The target was endonuclease III from Deferribacter: MLNRLYNILFANYGDLNWWPAETPFEVCIGAILTQNTNWKNVEKAINNMKIKGVLSPKEILNTDLNVLKDLIKPAGFYNQKAERLQIFCNFIMNQLNGDILNLKKYSIHEARDKLLSLKGVGKETADSILLYALDFKIFVVDAYTMRLFRRYGIGYFDNYDKCQDFVHKDFHGELYDYKNFHACIVEICKTYCKKKPLCNICLLKKYCKKVLE

The starting binder was a nanobody of 126 residues: QVQLVESGGGSVQAGGSLRLSCAASGNTSSVRVYGWFRQAPGKEREGVAALVVKFGNPYYADSVKGRFTVSLDNAKNTVYLQMNSLKPEDTALYYCAAFLPLSRPFSGLPENNEYWGQGTQVTVSA

The predicted pose of the binder on its target:
Amino acid sequence: MLNRLYNILFANYGDLNWWPAETPFEVCIGAILTQNTNWKNVEKAINNMKIKGVLSPKEILNTDLNVLKDLIKPAGFYNQKAERLQIFCNFIMNQLNGDILNLKKYSIHEARDKLLSLKGVGKETADSILLYALDFKIFVVDAYTMRLFRRYGIGYFDNYDKCQDFVHKDFHGELYDYKNFHACIVEICKTYCKKKPLCNICLLKKYCKKVLE
Amino acid sequence: QVQLVESGGGSVQAGGSLRLSCAASGNTSSVRVYGWFRQAPGKEREGVAALVVKFGNPYYADSVKGRFTVSLDNAKNTVYLQMNSLKPEDTALYYCAAFLPLSRPFSGLPENNEYWGQGTQVTVSA
């Protein structure tokens, strides 16, 4: 079921390759900063941190808190986000010997549990880090995923874990396809399957059951 | 930023043809979807056609399928809407739109990724 949906999306969008970042650590910072803001604002904040030489676990922890808040101010909620960044970077320094890649030594479940234990790191953020920064084969579920699956007629999911379990059971693909399917879902939900959807010209129109309630 | 300028509107009798043009400028290499929309007097704006740029896949509203054709000339950055077998109910202000994929595969707050032209009037007399 999901593979047919993905094949239609792929036939239209191809490879979206949607996480342009220089390092796995930058992916992690982006995932935390993008909470309750848009990516354009996150890019500004990340660029500020790069210019100041602060984009590493050690440098974030050594940076004055008020300076860090100013650097990430474009992303909004900068008091909370600065705290979340410090917690995340402390985790890296104290448990991973300063390198986020050392999280790959653990099983996917252990790595996920460690990330979920961090204040300000929820399931979507944790799984985004696991998939996009660390190449664990785990699907990232979001509000777009649940909306599209309901409207298309795959099913109603009111729980992140149930939706993710369905994808892991029903979707057959490689690591690349996990990343690209998630990207395609976001893409169609930002273009066609919006809150007020453009169903009459939607690329899924022929196959979509249009379950809009 | 993408700028869109429509042209080619006008008056035609039922059964006639018109070709609308939409000249795109700016960051056109980033456009994922071009769309044609229309708004008749007293009605809500509705989608007419869309072109998914990557592989050139066109999609149409049922009311225009078989009569209208959307296409893109990459060399001129111009999107066309060929309208054949026009009917009085096709009378509307026609808009070109461009949709950019500015977001990551992450559910942050939505941002505006749509750019619109000023519109061009099409009038089809009985």

Every structure and binding effect described here was computed, not measured. Residues are numbered sequentially along each chain, not by an antibody scheme.

At the starting site, the binder's CDR2 lay against target residues A11 to G14, while its CDR1 reached target E187, T191 and Y192, and its framework covered target L198 to K205. The long CDR3 loop spread over the target's W18, W19 and W39 and toward its E124. Each variant was compared with the parent sequence, the best design up to that point.

With K54R in CDR2, predicted engagement with the target faded sharply. The lysine had only grazed target N12, Y13 and G14, and the arginine rested against G14. The charge was unchanged, and this small shift in contacts did not explain the loss.

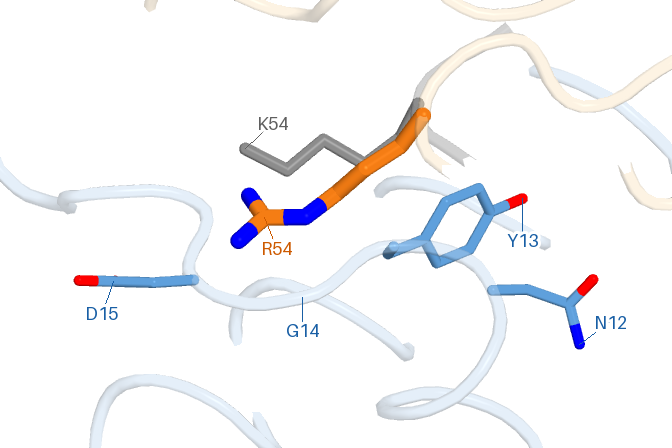
K54R beside target N12, Y13, G14 and D15, with the old side chain gray, the new one orange and target residues blue. Only one of the repeated predictions is pictured each time, with dashes for its possible hydrogen bonds; the text goes by what most predictions agree on, which may be fewer bonds.

The modelled interface for P101R in CDR3 was far worse than that of the parent sequence. The proline had brushed target E187, and the arginine could not be placed reliably. Proline restricts the backbone, so it may have mattered more for loop shape than for contact.

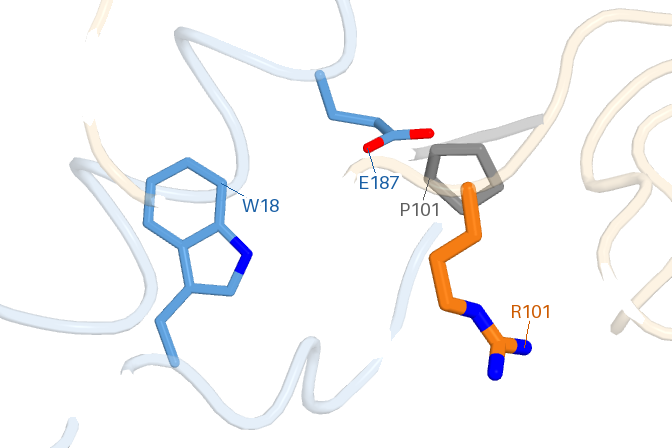
P101R with target W18 and E187.

The binder bearing K54R/S103F/R104P/S107G was predicted to stick better, and it became the parent sequence. Where S103 had skimmed the surface, F103 settled against target W18, W19, P20 and W39, a ring-rich patch that suits an aromatic side chain. R104 had occupied much of that patch, and its replacement, proline, lay against target K190. G107 traded the serine's hydrogen bonds to target E124 for a backbone bond with target N36, while R54 bonded to the backbone of target Y13 and D15. No single edit could take the credit, and K54R had been harmful alone.

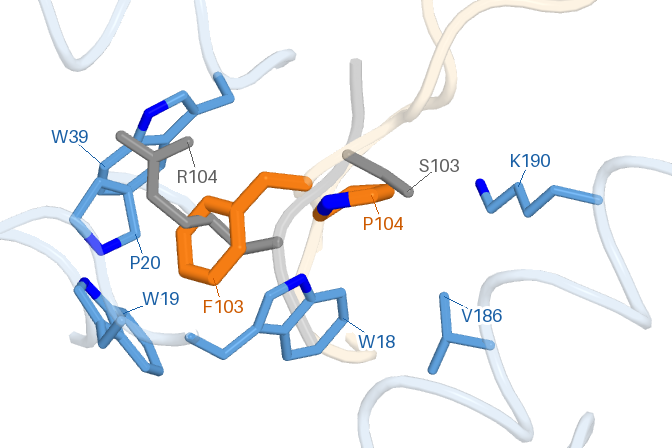
R104P and S103F among target W18, W19, P20, W39 and K190, with the old binder laid onto the new pose.

Modelling suggested that F106H greatly hindered recognition of the target. The phenylalanine had lain against target E124 and D142, whereas the histidine met T34, E124 and T125. Nearby, binder P104 and P105 changed partners, and binder L109 lost its backbone bond with target T37. The histidine may therefore have unsettled the surrounding loop.

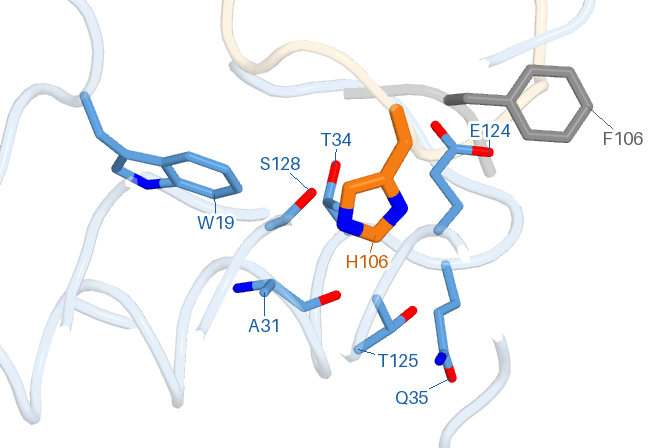
F106H among target W19, T34, E124, T125 and S128.

R54V/F55T/F103W/P105M seemed to hurt predicted binding badly. The edits replaced R54 and F55, which had engaged target A11 to D15, along with F103 and P105, which had both touched target W19. No dependable pose emerged, so the loss could not be traced to any particular contact.

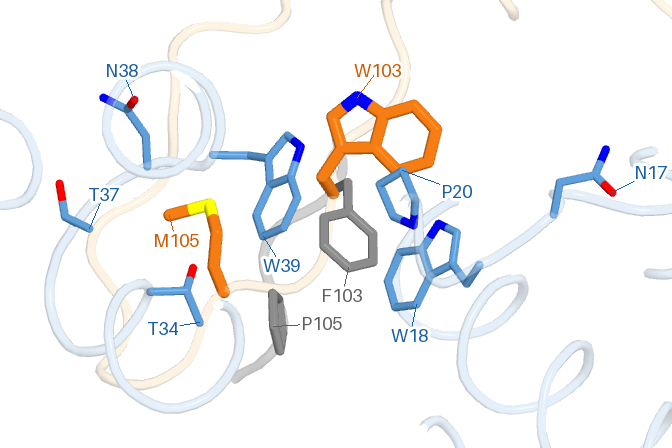
F103W and P105M near target W18, P20, T34 and W39.

Relative to the parent sequence, Y59V/F103S/F106S/E111N lowered predicted affinity steeply. V59 gave up the tyrosine's hydrogen bond to target N12 and lay against target I201 and its neighbours. S103 kept only W39 of the target's tryptophan patch, S106 made little contact, and N111 retained target N38 but not K40. Binder R32 also lost its salt bridge to target E187. Removing three aromatic rings plausibly cost buried surface, though the effects could not be separated.

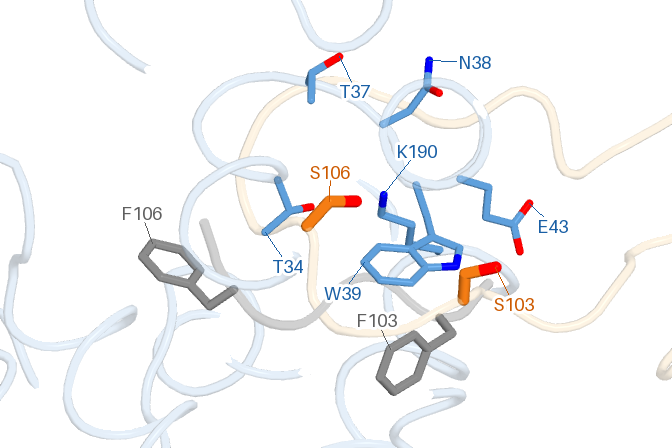
F106S and F103S near target T34, W39 and K190, with the old binder laid onto the new pose.

The F99L variant's computed engagement fell away markedly. The phenylalanine had rested on target T191, and the leucine's placement was uncertain. Both are hydrophobic, so the ring's size or flat shape may have been what counted at the base of CDR3.

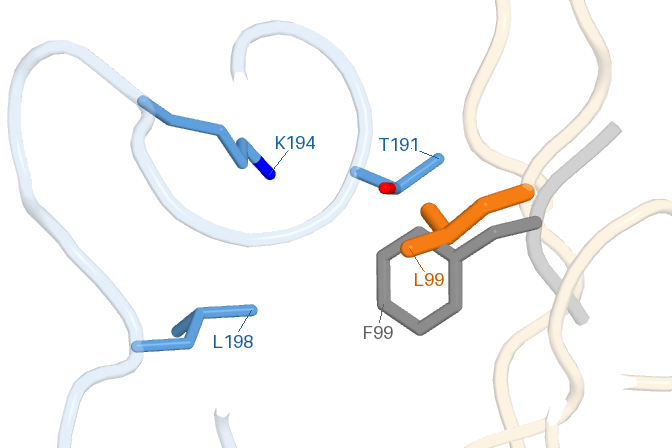
F99L with target T191, K194 and L198.

For R54L/N57L/L100Y/L109N, the predicted interface was much poorer than the parent's. The new leucines still touched target Y13 and N12, but their side chains could not supply the hydrogen bonds that R54 and N57 had made. N109 lost the leucine's hold on target N36 and T37, and position 100 had no lasting contact either way. The lost bonds offered a reasonable, if unproven, explanation.

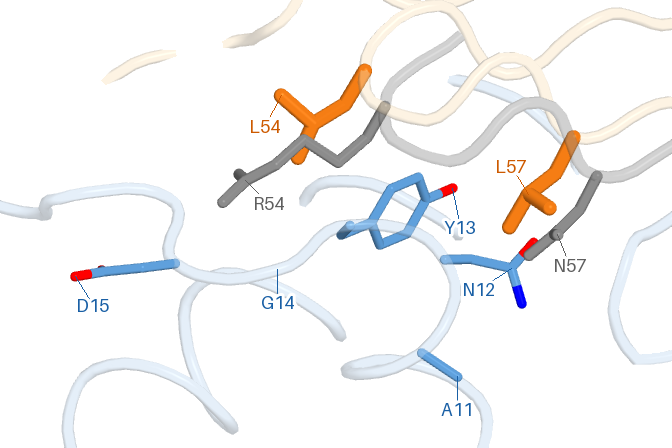
R54L and N57L along target A11 to D15.

The binder carrying L102A was expected to hold the target better, and the edit joined the parent sequence. The leucine had leaned on target K190 alone. The alanine fitted against target V186, E187 and K190, and its backbone formed a hydrogen bond to E187. A smaller side chain probably let CDR3 approach this helix more closely. Further along the loop, F103 released target W18, while P104 gained target P20 and F106 gained target W19 and T34.

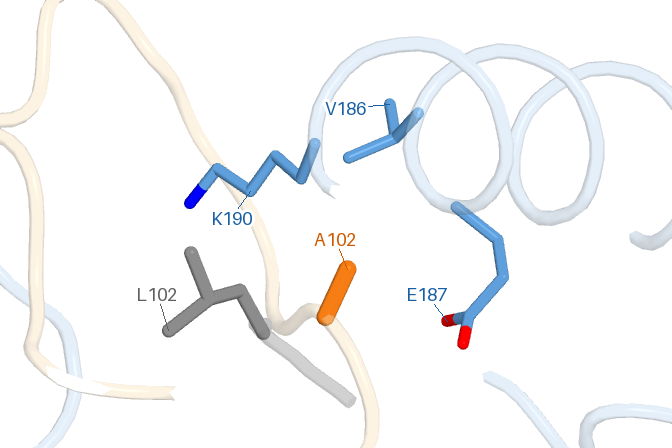
L102A beside target V186, E187 and K190.

The model indicated that Y59A hindered recognition. The tyrosine had hydrogen-bonded to target N12 and also reached target L203, whereas the alanine touched only I201. Binder A50 and V52 lost contacts too, suggesting that the long, polar-tipped ring helped seat CDR2.

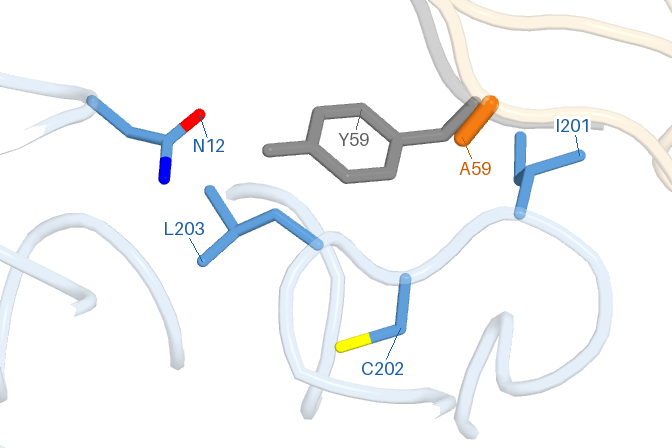
Y59A with target N12, I201, C202 and L203.

E111H appeared to do severe harm to predicted binding. Both side chains lay against target N38, so the contacts did not account for it. One possibility was that a negative charge suited this position, near target K40 and K190.

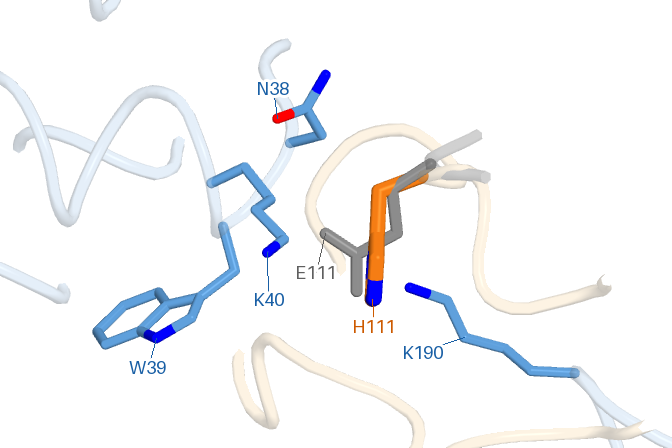
E111H near target N38, W39, K40 and K190.

With the parent sequence as the baseline, P101R/F103R/P104G/F106I lowered computed affinity. R103 gained a salt bridge to target E43, and R101, like the proline, hardly reached target E187. However, P104 had covered the target's tryptophan patch and F106 had nestled among target W19, A31, T34 and S128, while their replacements made only glancing contact. The new charge pair apparently did not make up for the looser packing.

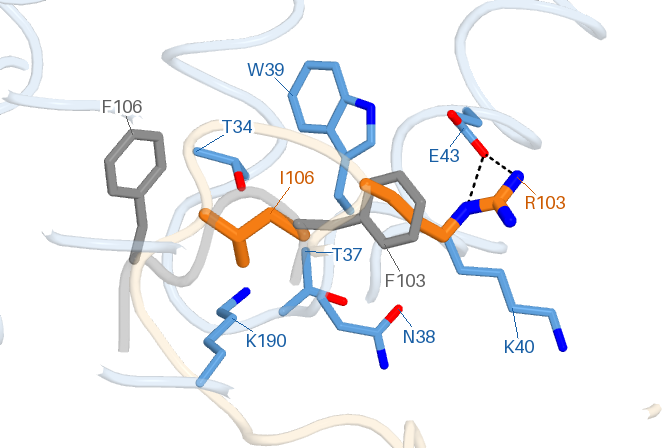
F106I and F103R near target T34, W39, K40 and E43, with the old binder laid onto the new pose.

The E111D variant's predicted engagement stayed about steady, and the parent sequence was kept. The aspartate still met target N38 and added a salt bridge to target K190, while binder P104 lost target W18. Taken with E111H, this suggested that charge mattered more here than side-chain length.

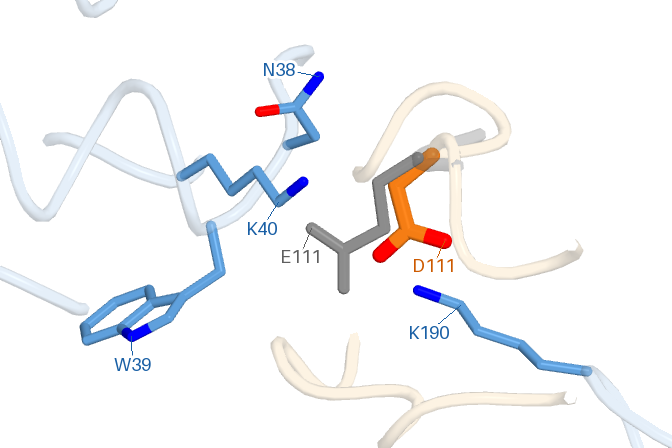
E111D near target N38, W39, K40 and K190.

The modelled interface for N57S/A102G/P104L/F106S was roughly equal to the parent's, so these edits were not carried forward. S57 lost the hydrogen bonds to target A11 and N12, and G102 bonded to target K190 instead of E187. L104 left the tryptophans for target Y144, V186 and K190, while S106 hydrogen-bonded to target Q35 and D142. New polar contacts may have offset the losses, making the ring at 106 dispensable in this combination.

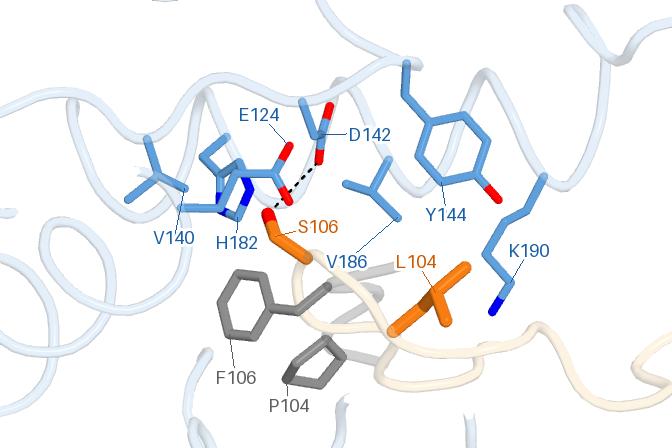
F106S and P104L among target E124, D142, Y144, V186 and K190.

The binder bearing V52T/F99Q/P104L/L109V was predicted to stick far less well than the parent sequence. T52 exchanged packing against target N12 and Y13 for a hydrogen bond to N12, and L104 again moved to target Y144 and K190. Q99 and V109 kept their predecessors' contacts. Elsewhere, binder V33 lost target Y192, and binder R54 lost its bond to target Y13. Several small losses may have added up, but no edit could be singled out.

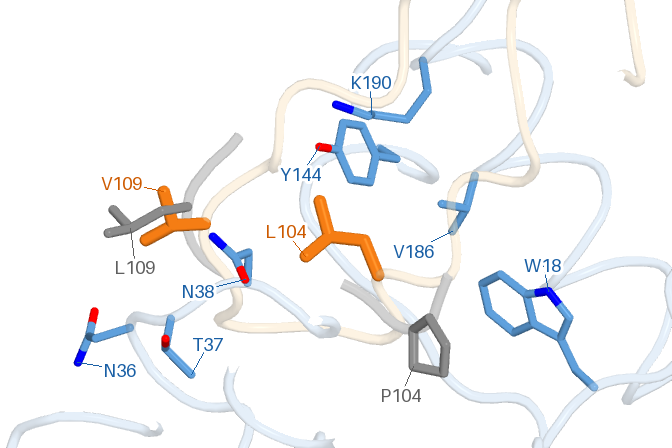
P104L and L109V near target W18, N36, T37, Y144 and K190.

The best design overall, predicted to bind far better than the start and with a confidently modelled interface, carried K54R/L102A/S103F/R104P/S107G: QVQLVESGGGSVQAGGSLRLSCAASGNTSSVRVYGWFRQAPGKEREGVAALVVRFGNPYYADSVKGRFTVSLDNAKNTVYLQMNSLKPEDTALYYCAAFLPAFPPFGGLPENNEYWGQGTQVTVSA

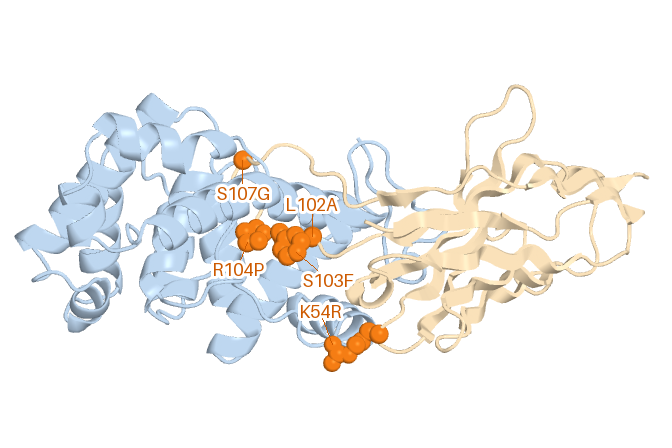
The whole final complex, with the target pale blue, the binder pale orange and the side chains that differ from the start as orange spheres.

Against this target, the predictions favored a CDR3 that fitted closely, with a small residue at binder position 102 against the target's V186 to K190 helix. In the best design, binder F103 and P104 laid nonpolar rings over the target's tryptophan patch, and binder L109 paired its backbone with target T37. The predictions also favored phenylalanine at binder position 99, proline at 101 and an acidic side chain at 111. Phenylalanine suited position 106 far better than histidine, although serine was tolerated in one combination.

In CDR2, the preferred binder used Y59 to span target N12 and L203, with hydrogen-bonding side chains at 54 and 57 whose value seemed to depend on the accompanying edits. Its R32, D62 and E114, none of them edited, formed salt bridges with target E187, K205 and K194, respectively. The changes to avoid, by these predictions, were trimming the rings at binder positions 59 and 99, putting arginine at 101 and removing the negative charge at 111.